The target is a DUF982 domain-containing protein from Ciceribacter, possibly represented here by a single domain.

Target sequence: MEDHMNELHITWCKPVIIRLPSGLTRRFDGPYEAKDFLENEWPLRRGRHRDNASRQCEAALKRIGSAEIAREAFIAAAIEADCYDTGEIAAAA

Starting nanobody, numbered sequentially rather than by an antibody scheme: QVQLVESGGGLVQPGGSLRLSCAASGFTLSSFIMSWVRQAPGEGFEWVSSILRLGITLDGDSAKGRFTTSRDDAKNTLYLQMSNLQPEDTGVYYCATGPVRRSVTTLGSWGQGTQVTVSS

Modelled complex:
């Protein structure tokens, strides 16, 4: 069995952290796990940003879209679902 | 130093339009999630919209269909185009760094705000 991690495991420069309604956190390192979660375990049944995130993750996995665009789309879906677990702060001067 | 300065507010009649600006200095807007929030007299803060680093926008319930958030990276300026304004839109509008969750507000740097008054 050959290990083709680069073919199946596309990673983001920074992970995305989700806090589920149960209080549990989940860490996503790339579009494969994110797409699986969006399709099978996402807390909202429908959402414009959920649908876009699924499409962008799939495009990244097929190498016809950007992994970083998929990451941003997944963040948007998480904000839509009120489960994005981070705050952005401005850089200090 | 880091600074956010909102402008473009004013008095408008119901149905009118305004474009708010948020000029940033001391940091690059496109490196952060940026949000518009507002505060009506006597009320708490309400999330209006956010724009993510690569340009995806999210709108709060009050903004859907009427407000458009955009960013001009060359001018390091965030915009909120408001249309079909109603008296309920009256308040002070702020730009801020960071995402705003519906149930919990996480704040970074804020501007001083710009007043929008919608009155017949």
């Amino acid at each position: 069995m050959e290990d083709h991690m680069n073919e199946l495991h596309i990673t983001w420069c920074k992970p995305v952290i989700i806090r589920l309604p149960s209080g549990l956190t989940r860490r996503f390192d790339g579009p494969y796990e994110a797409k699986d979660f969006l399709e099978n375990e996402w807390p909202l049944r429908r959402g414009r940003h959920r649908d876009n995130a699924s499409r962008q993750c799939e495009a990244a996995l097929k190498r016809i879209g950007s992994a970083e665009i998929a990451r941003e789309a997944f963040i948007a879906a998480a904000i839509e679902a009120d489960c994005y677990d981070t705050g952005e702060i401005a850089a200090a001067a | 130093q880091v600074q956010l300065v909102e402008s473009g507010g004013g008095l408008v009649q119901p149905g009118g339009s305004l474009r708010l600006s948020c000029a940033a200095s001391g940091f690059t807007l496109s490196s952060f999630i940026m949000s518009w929030v507002r505060q009506a007299p006597g009320e708490g803060f309400e999330w209006v919209s956010s724009i993510l680093r690569l340009g995806i926008t999210l709108d709060g319930d009050s903004a859907k269909g009427r407000f458009t958030t955009s960013r001009d990276d060359a001018k390091n300026t965030l915009y909120l185009q408001m249309s079909n304004l109603q008296p309920e839109d009256t308040g002070v509008y702020y730009c801020a760094t960071g995402p705003v969750r519906r149930s919990v507000t996480t704040l970074g740097s804020w501007g001083q705000g710009t007043q929008v008054t919608v009155s017949s």

Every structure and every effect on binding described here is a computational prediction, not a measurement.

The first step applies F32L+L54N+I56N+G98H to the nanobody. Phe32 in CDR1 rests on the target's Ala90 and Ala91, and Gly98 in CDR3 grazes its Glu88. In CDR2, Leu54 and Ile56 cover the target's Ile69, Glu72 and Ala73 and hydrogen-bond to Glu72 through their backbones. The predicted consequence is greatly weakened binding, and the starting design stays. No reliable pose emerges. Polar asparagines may suit this helical surface poorly, but no single mutation can be blamed.

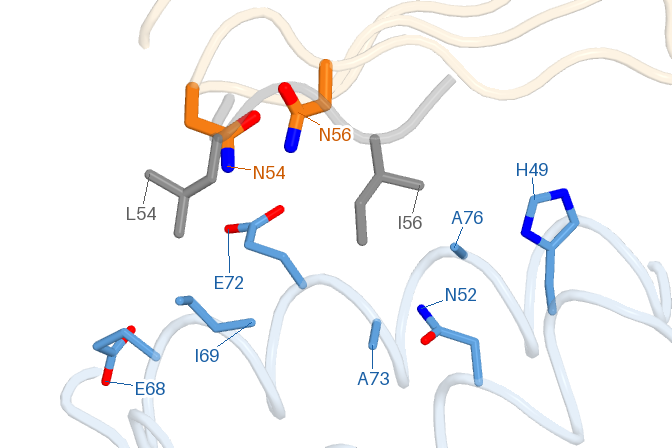
I56N and L54N near the target's Ile69, Glu72 and Ala73, with old side chains in gray, new ones in orange and target residues in blue. Throughout, dashed lines are the polar contacts of just the one model drawn; the description keeps to bonds found in a majority of the models.

T97Y replaces a CDR3 threonine that lies against the target's Ala90 and hydrogen-bonds to its backbone. Once the mutation is made, the modelled interaction is about as strong as before, and the starting design is retained. Tyr97 finds no lasting partner and the pose shifts. The binder's Val2 and Phe32 lose contacts with the target's alanine-rich tail, while its Trp47 and Val100 reach the target's Ile79. These changes may offset each other.

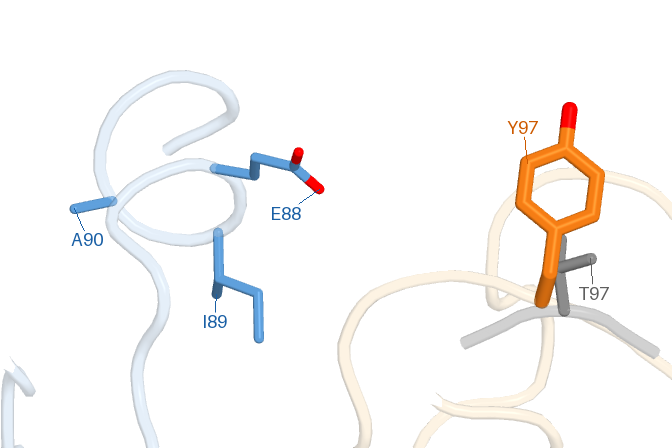
T97Y beside the target's Glu88, Ile89 and Ala90.

S31A+F32V+R53N+L54D alters CDR1 and CDR2 together. Ser31 has no regular partner, Phe32 meets the target's tail, and Leu54 lies on the target's Ile69 and Glu72. Arg53 makes a backbone hydrogen bond to that glutamate but sits near the target's like-charged Arg71. The expected effect on affinity is strongly detrimental, and the set is discarded. The binding mode becomes uncertain. Placing an aspartate beside Glu72 could cause repulsion, although that mutation is not isolated.

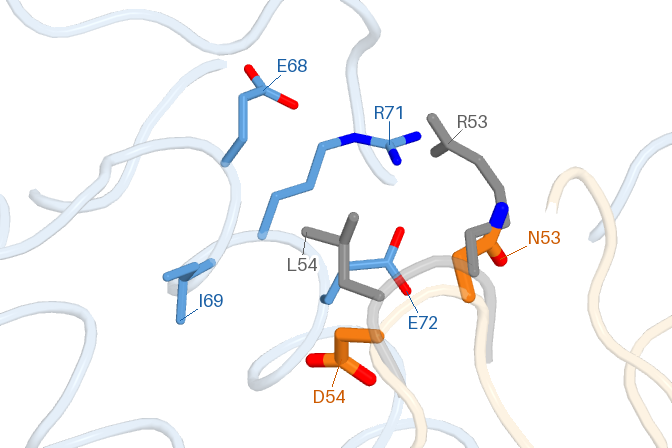
L54D and R53N with the target's Glu68, Ile69, Arg71 and Glu72.

L58Y changes a CDR2 leucine nestled among the target's His49, Ala76, Ile79 and Glu80. Its computed consequence is much weaker binding, so leucine stays. The variant cannot be placed on the target with confidence. A site bounded by these helical residues probably accommodates a branched aliphatic side chain more easily than a long, rigid ring with a polar tip.

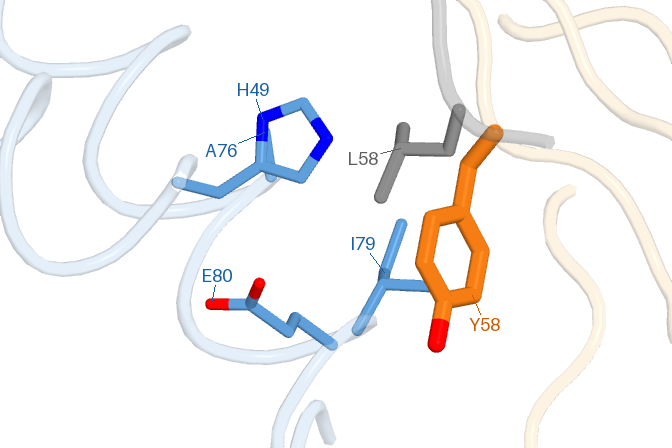
L58Y among the target's His49, Ala76, Ile79 and Glu80.

P99L acts on a CDR3 proline that touches the target's Tyr84. With this mutation, the predicted interaction is strengthened, and the variant becomes the best design so far. Leu99 keeps Tyr84 and also reaches the target's Ile79. The binder's Arg101 now leans on Ile79 and hydrogen-bonds to its backbone, while Val2 releases the target's Ala92. Leucine's longer reach, perhaps helped by a less constrained loop, seems to bring CDR3 onto a useful hydrophobic patch.

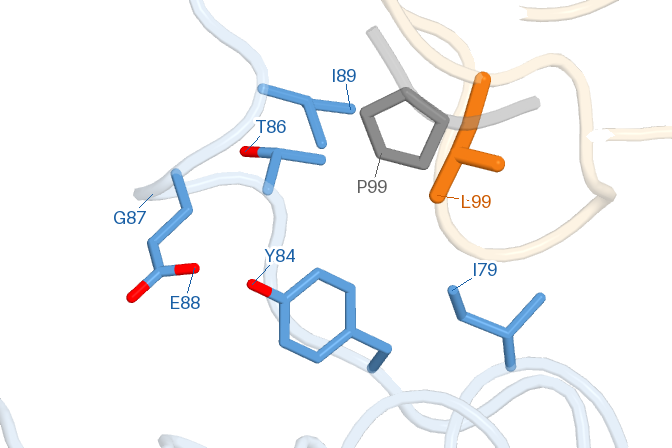
P99L near the target's Ile79 and Tyr84.

On this background comes I56N+G98S+R101I+T106S. Ile56 sits on the target's Glu72 and Ala73, Gly98 has no persistent contact, and Thr106 brushes the target's Thr86 and Ile89. Arg101 engages the target's Ile79 and forms a salt bridge with its Asp82. The modelled effect on affinity is severely detrimental, and none of the mutations is kept. No dependable pose is found. Isoleucine cannot form the salt bridge and asparagine is a poor hydrophobic partner, so either could contribute.

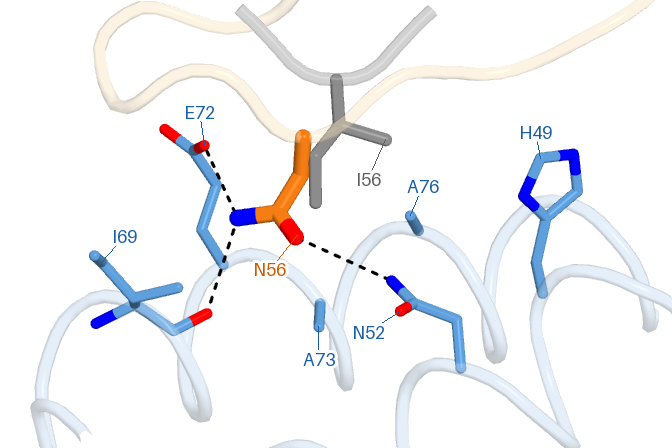
I56N facing the target's Glu72, Ala73 and Ala76.

The next step is L54F+D59N+V104P+S109K. Leu54 contacts the target's Ile69 and Glu72, and Val104 its Thr86, while Asp59 and Ser109 only skim its Arg48 and Ala93, respectively. Binding is predicted to weaken sharply, leaving the P99L design in place. In a shifted pose, Phe54 extends to the target's Glu68, but Pro104 has no stable contact and Arg101 no longer rests on the target's Ile79. A loosened CDR3 may outweigh the wider reach of CDR2.

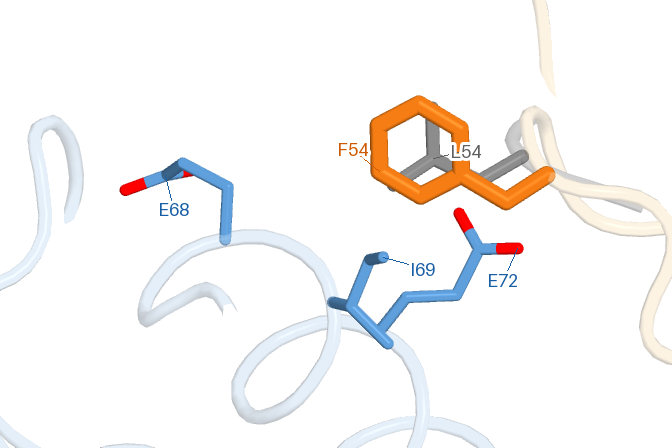
L54F against the target's Glu68, Ile69 and Glu72.

R53P removes the CDR2 arginine that lies close to the target's Arg71 and hydrogen-bonds through its backbone to the target's Glu72. Once proline is in place, the computed interaction is stronger, and this becomes the best design so far. Pro53 loses the hydrogen bond and makes only glancing contact with Glu72. The gain therefore probably comes from relieving repulsion between the arginines, from stiffening the loop, or from both.

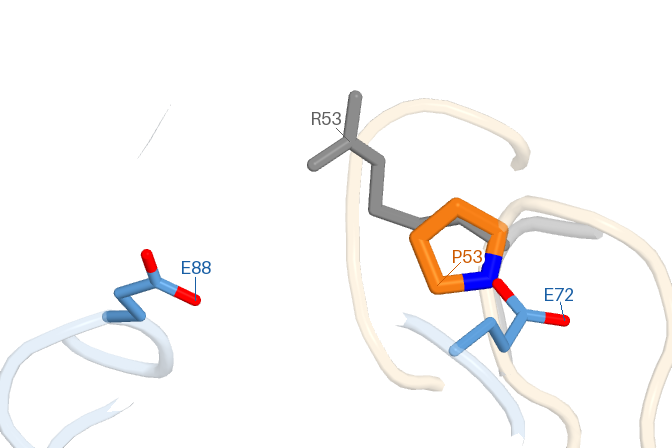
R53P with the target's Glu72 and Glu88.

G55S+I56V+R101Y+R102D follows. Gly55 and Ile56 make backbone hydrogen bonds to the target's Glu72, with Ile56 also covering its Ala73. Arg101 holds the target's Ile79, and both arginines form salt bridges with its Asp82. The predicted effect on affinity is highly unfavorable, and the set is dropped. The complex has no trustworthy pose. Exchanging positive charges for a neutral ring and an acid near Asp82 is a plausible cause, though the CDR2 mutations may share responsibility.

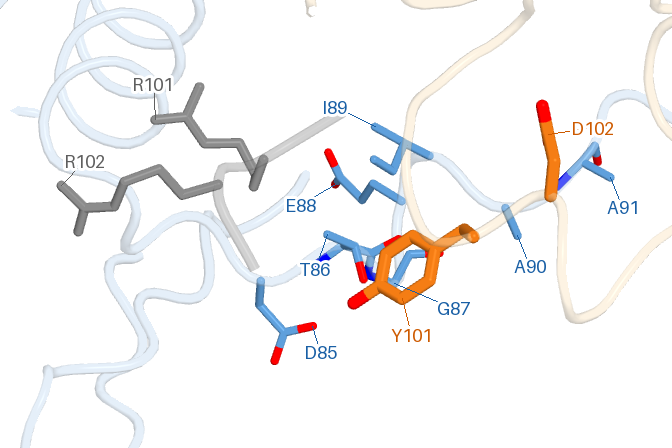
R101Y and R102D, with the variant laid onto the earlier design's pose, shown with target residues Asp85 to Ala91.

T106I replaces a CDR3 threonine that now rests on the target's Thr86. The expected consequence is preserved binding, and the best design so far is unchanged. Ile106 passes lightly over the target's Thr86, Glu88, Ile89 and Ala90 without settling on any. Extra hydrophobic bulk apparently offers little along this stretch of the target.

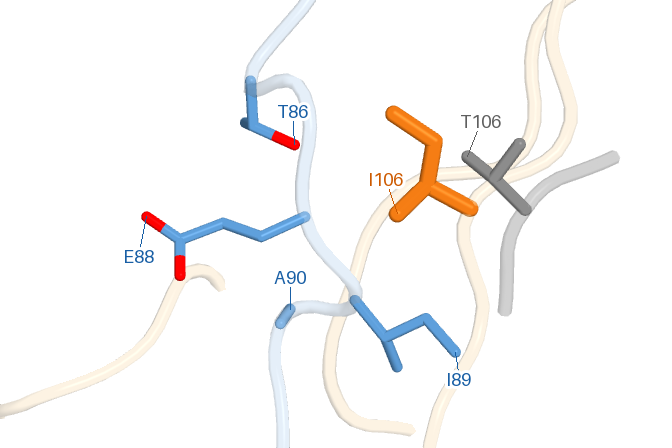
T106I alongside the target's Thr86, Glu88, Ile89 and Ala90.

R101K exchanges the arginine that spans the target's Ile79 and Asp82 for another basic residue. After this mutation, the modelled interaction remains about the same, and arginine is retained at this step. Lys101 touches both target residues only faintly, while the binder's Arg102 settles against Asp82. Keeping the positive charge, with some compensation from the neighbor, may be enough.

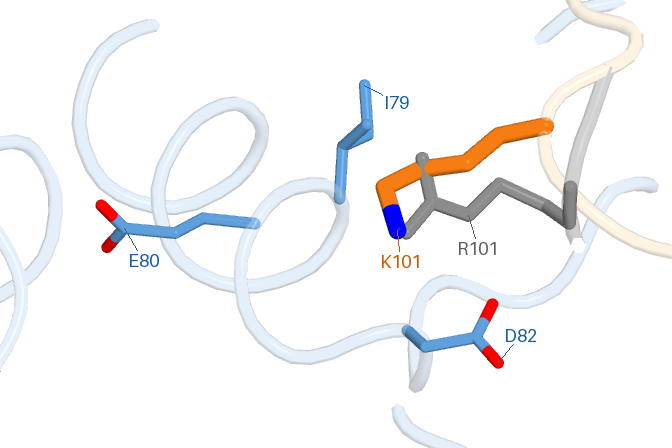
R101K near the target's Ile79, Glu80 and Asp82.

L52G removes a CDR2 side chain that lies across the target's Glu72, Ile75, Ala76 and Ile79. The computed effect on affinity is a large loss, so the mutation is rejected. No convincing pose remains. Glycine would leave this largely nonpolar helix face uncovered and could also loosen the loop, suggesting that Leu52 is a main anchor.

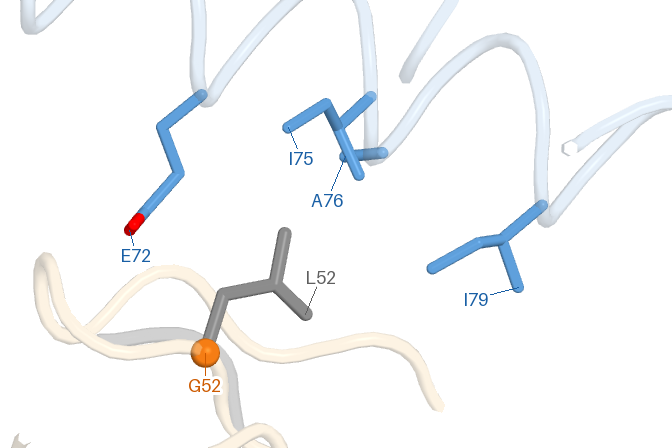
L52G, with the variant laid onto the earlier design's pose, beside the target's Glu72, Ile75, Ala76 and Ile79.

V100G+R101K+T105S+T106G is confined to CDR3. Val100 and Thr105 lack steady partners, Arg101 engages the target's Ile79 and Asp82, and Thr106 meets its Thr86. The predicted consequence is strengthened binding, and all four mutations enter the best design so far. Lys101 hydrogen-bonds to the backbone of the target's Ile79 and Glu80 and forms a salt bridge with Asp82, against which the binder's Arg102 also rests. The other new residues make little or no contact. Since R101K alone was neutral, the smaller neighbors may let the loop position lysine better, but their contributions cannot be separated.

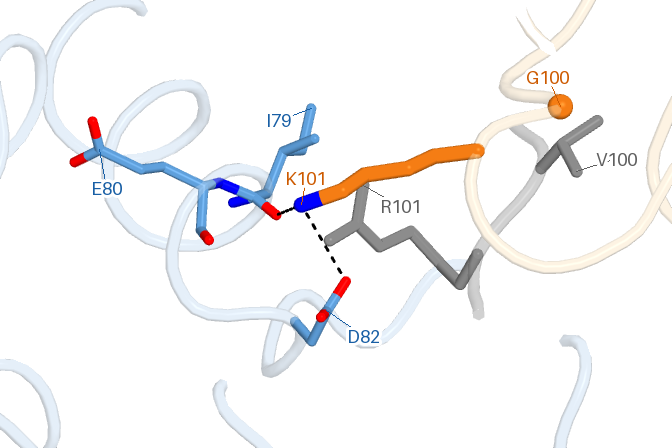
R101K and V100G with the target's Ile79, Glu80 and Asp82.

L52I+L54F+L99T+R102K is then applied. Leu52 covers the target's Glu72, Ile75 and Ala76, Leu54 its Glu68, Ile69 and Glu72, Leu99 its Ile79, and Arg102 its Asp82. With these mutations, the predicted interaction is badly undermined, and none is carried forward. Ile52, Phe54 and Thr99 maintain or extend the old contacts, but the pose shifts, Lys102 scarcely reaches Asp82, and the binder's Ile56 loses its backbone hydrogen bond to Glu72. Altered side-chain shapes may displace the loops, although the contacts do not identify a culprit.

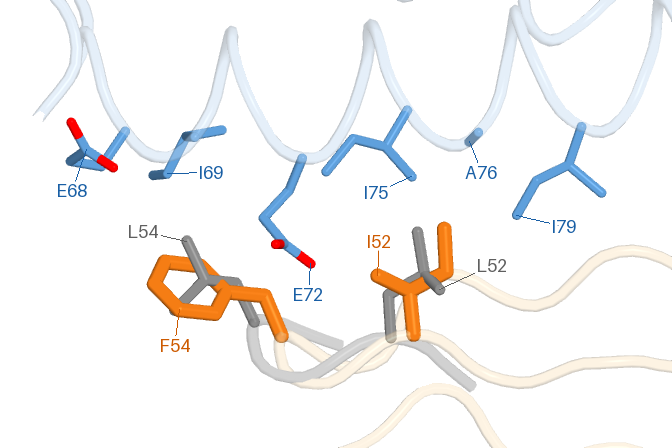
L52I and L54F along the target helix from Glu68 to Ile79.

L54S changes only the leucine lying over the target's Glu68, Ile69 and Glu72. The expected effect on affinity is strongly detrimental, and Leu54 stays. Ser54 keeps the backbone hydrogen bond to Glu72 and adds a further hydrogen bond, but the packing disappears, as do the backbone bonds from the binder's Gly55 and Ile56 to Glu72. Leucine probably seats the whole turn. Both phenylalanine variants also fared poorly, so shape may matter alongside hydrophobicity, though they carried other mutations.

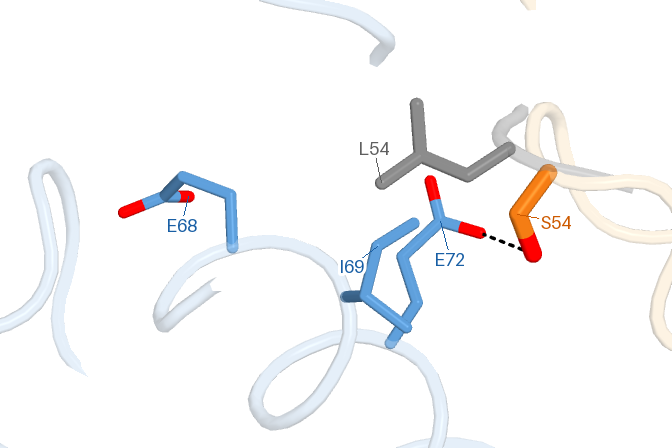
L54S beside the target's Glu68, Ile69 and Glu72.

L99P+K101R+S105N+G106T largely returns CDR3 toward its starting sequence. Leu99 touches the target's Ile79, Lys101 binds the backbone of its Ile79 and Glu80 and the charge of Asp82, Ser105 is unengaged, and Gly106 grazes the target's Glu88. The modelled consequence is weakened binding, and the set is not adopted. Pro99 and Arg101 still reach Ile79, but Arg101 lacks the Glu80 hydrogen bond and the Asp82 salt bridge. Losing these polar contacts is a likely reason, and agrees with the idea that position 101 depends on the surrounding loop.

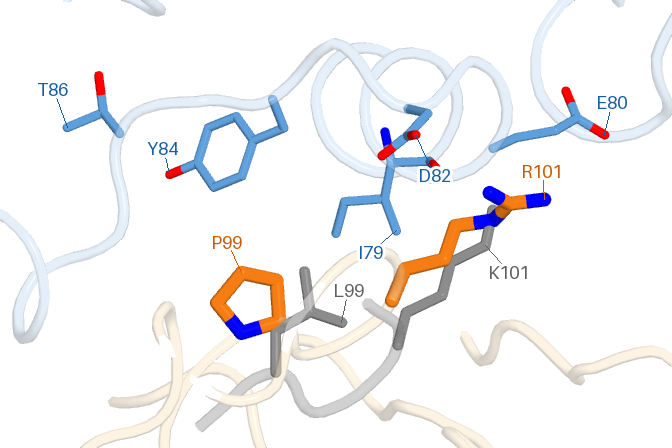
K101R and L99P near the target's Ile79, Glu80, Asp82 and Tyr84.

T57I replaces a CDR2 threonine whose backbone hydrogen-bonds to the target's His49. Once it is made, the computed interaction is essentially preserved, and the best design so far keeps threonine. Ile57 makes the same bond, and the binder's Leu58 gains contact with the target's Glu80. The tolerance probably reflects a main-chain interaction that either β-branched residue can support.

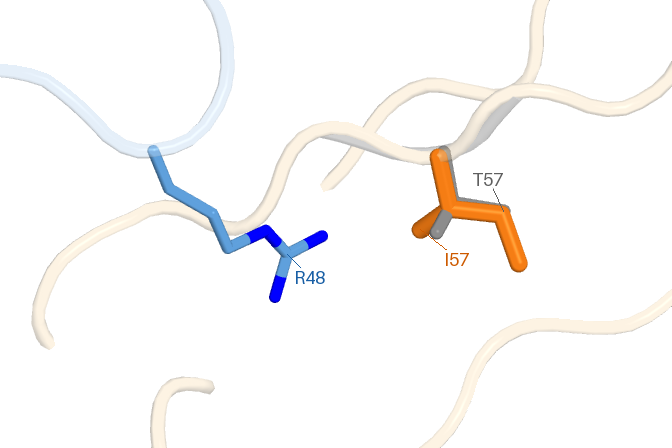
T57I near the target's Arg48.

G55D adds a side chain to the CDR2 glycine whose backbone hydrogen-bonds to the target's Glu72. The predicted effect on affinity is detrimental, and glycine is retained. Asp55 keeps that bond and the binder's Lys101 gains packing on the target's Ile79, so lost contacts do not explain the result. An acid near Glu72 may be repelled, or the turn may need glycine's conformational freedom.

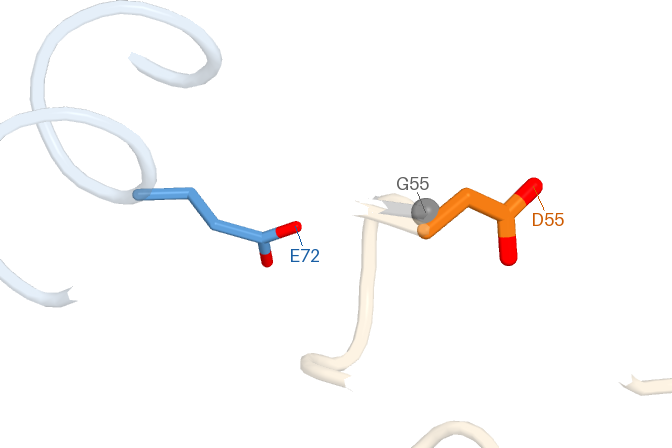
G55D beside the target's Glu72.

The best design overall carries R53P+P99L+V100G+R101K+T105S+T106G. Its interface is modelled with confidence, and it is predicted to bind far better than the starting nanobody.

Final sequence: QVQLVESGGGLVQPGGSLRLSCAASGFTLSSFIMSWVRQAPGEGFEWVSSILPLGITLDGDSAKGRFTTSRDDAKNTLYLQMSNLQPEDTGVYYCATGLGKRSVSGLGSWGQGTQVTVSS

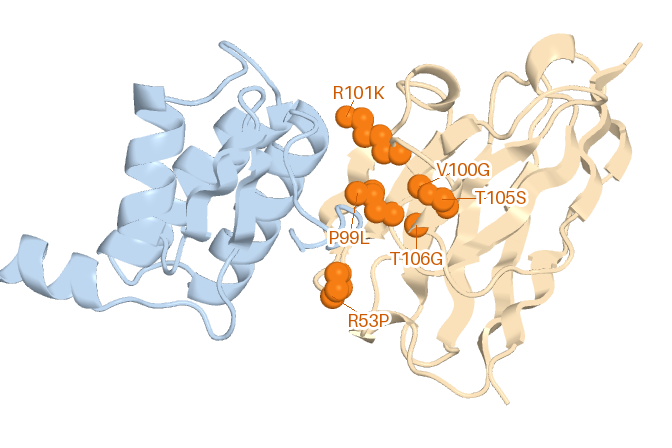
The whole final complex, with the target in pale blue, the binder in pale orange and side chains that differ from the start as orange spheres.

The predictions favor a binder that covers the target helix from Glu68 to Glu80 with well-fitted aliphatic side chains. Leucines at binder positions 52, 54 and 58 carry much of this interface, joined by Ile56 over the target's Ala73 and Leu99 on its Ile79. The backbone of binder residues 54 to 56 should meet the target's Glu72, with glycine preferred at 55 and proline favored over arginine at 53. At the end of the helix, the predictions favor basic residues at binder positions 101 and 102 facing the target's Asp82, particularly Lys101 with small residues at 100, 105 and 106. Binder positions 57 and 106 tolerate isoleucine without a predicted gain. The changes to avoid are stripping the side chain from 52, a small polar residue at 54, an acid at 55 and a bulky ring at 58, and probably also the loss of positive charge near the target's Asp82.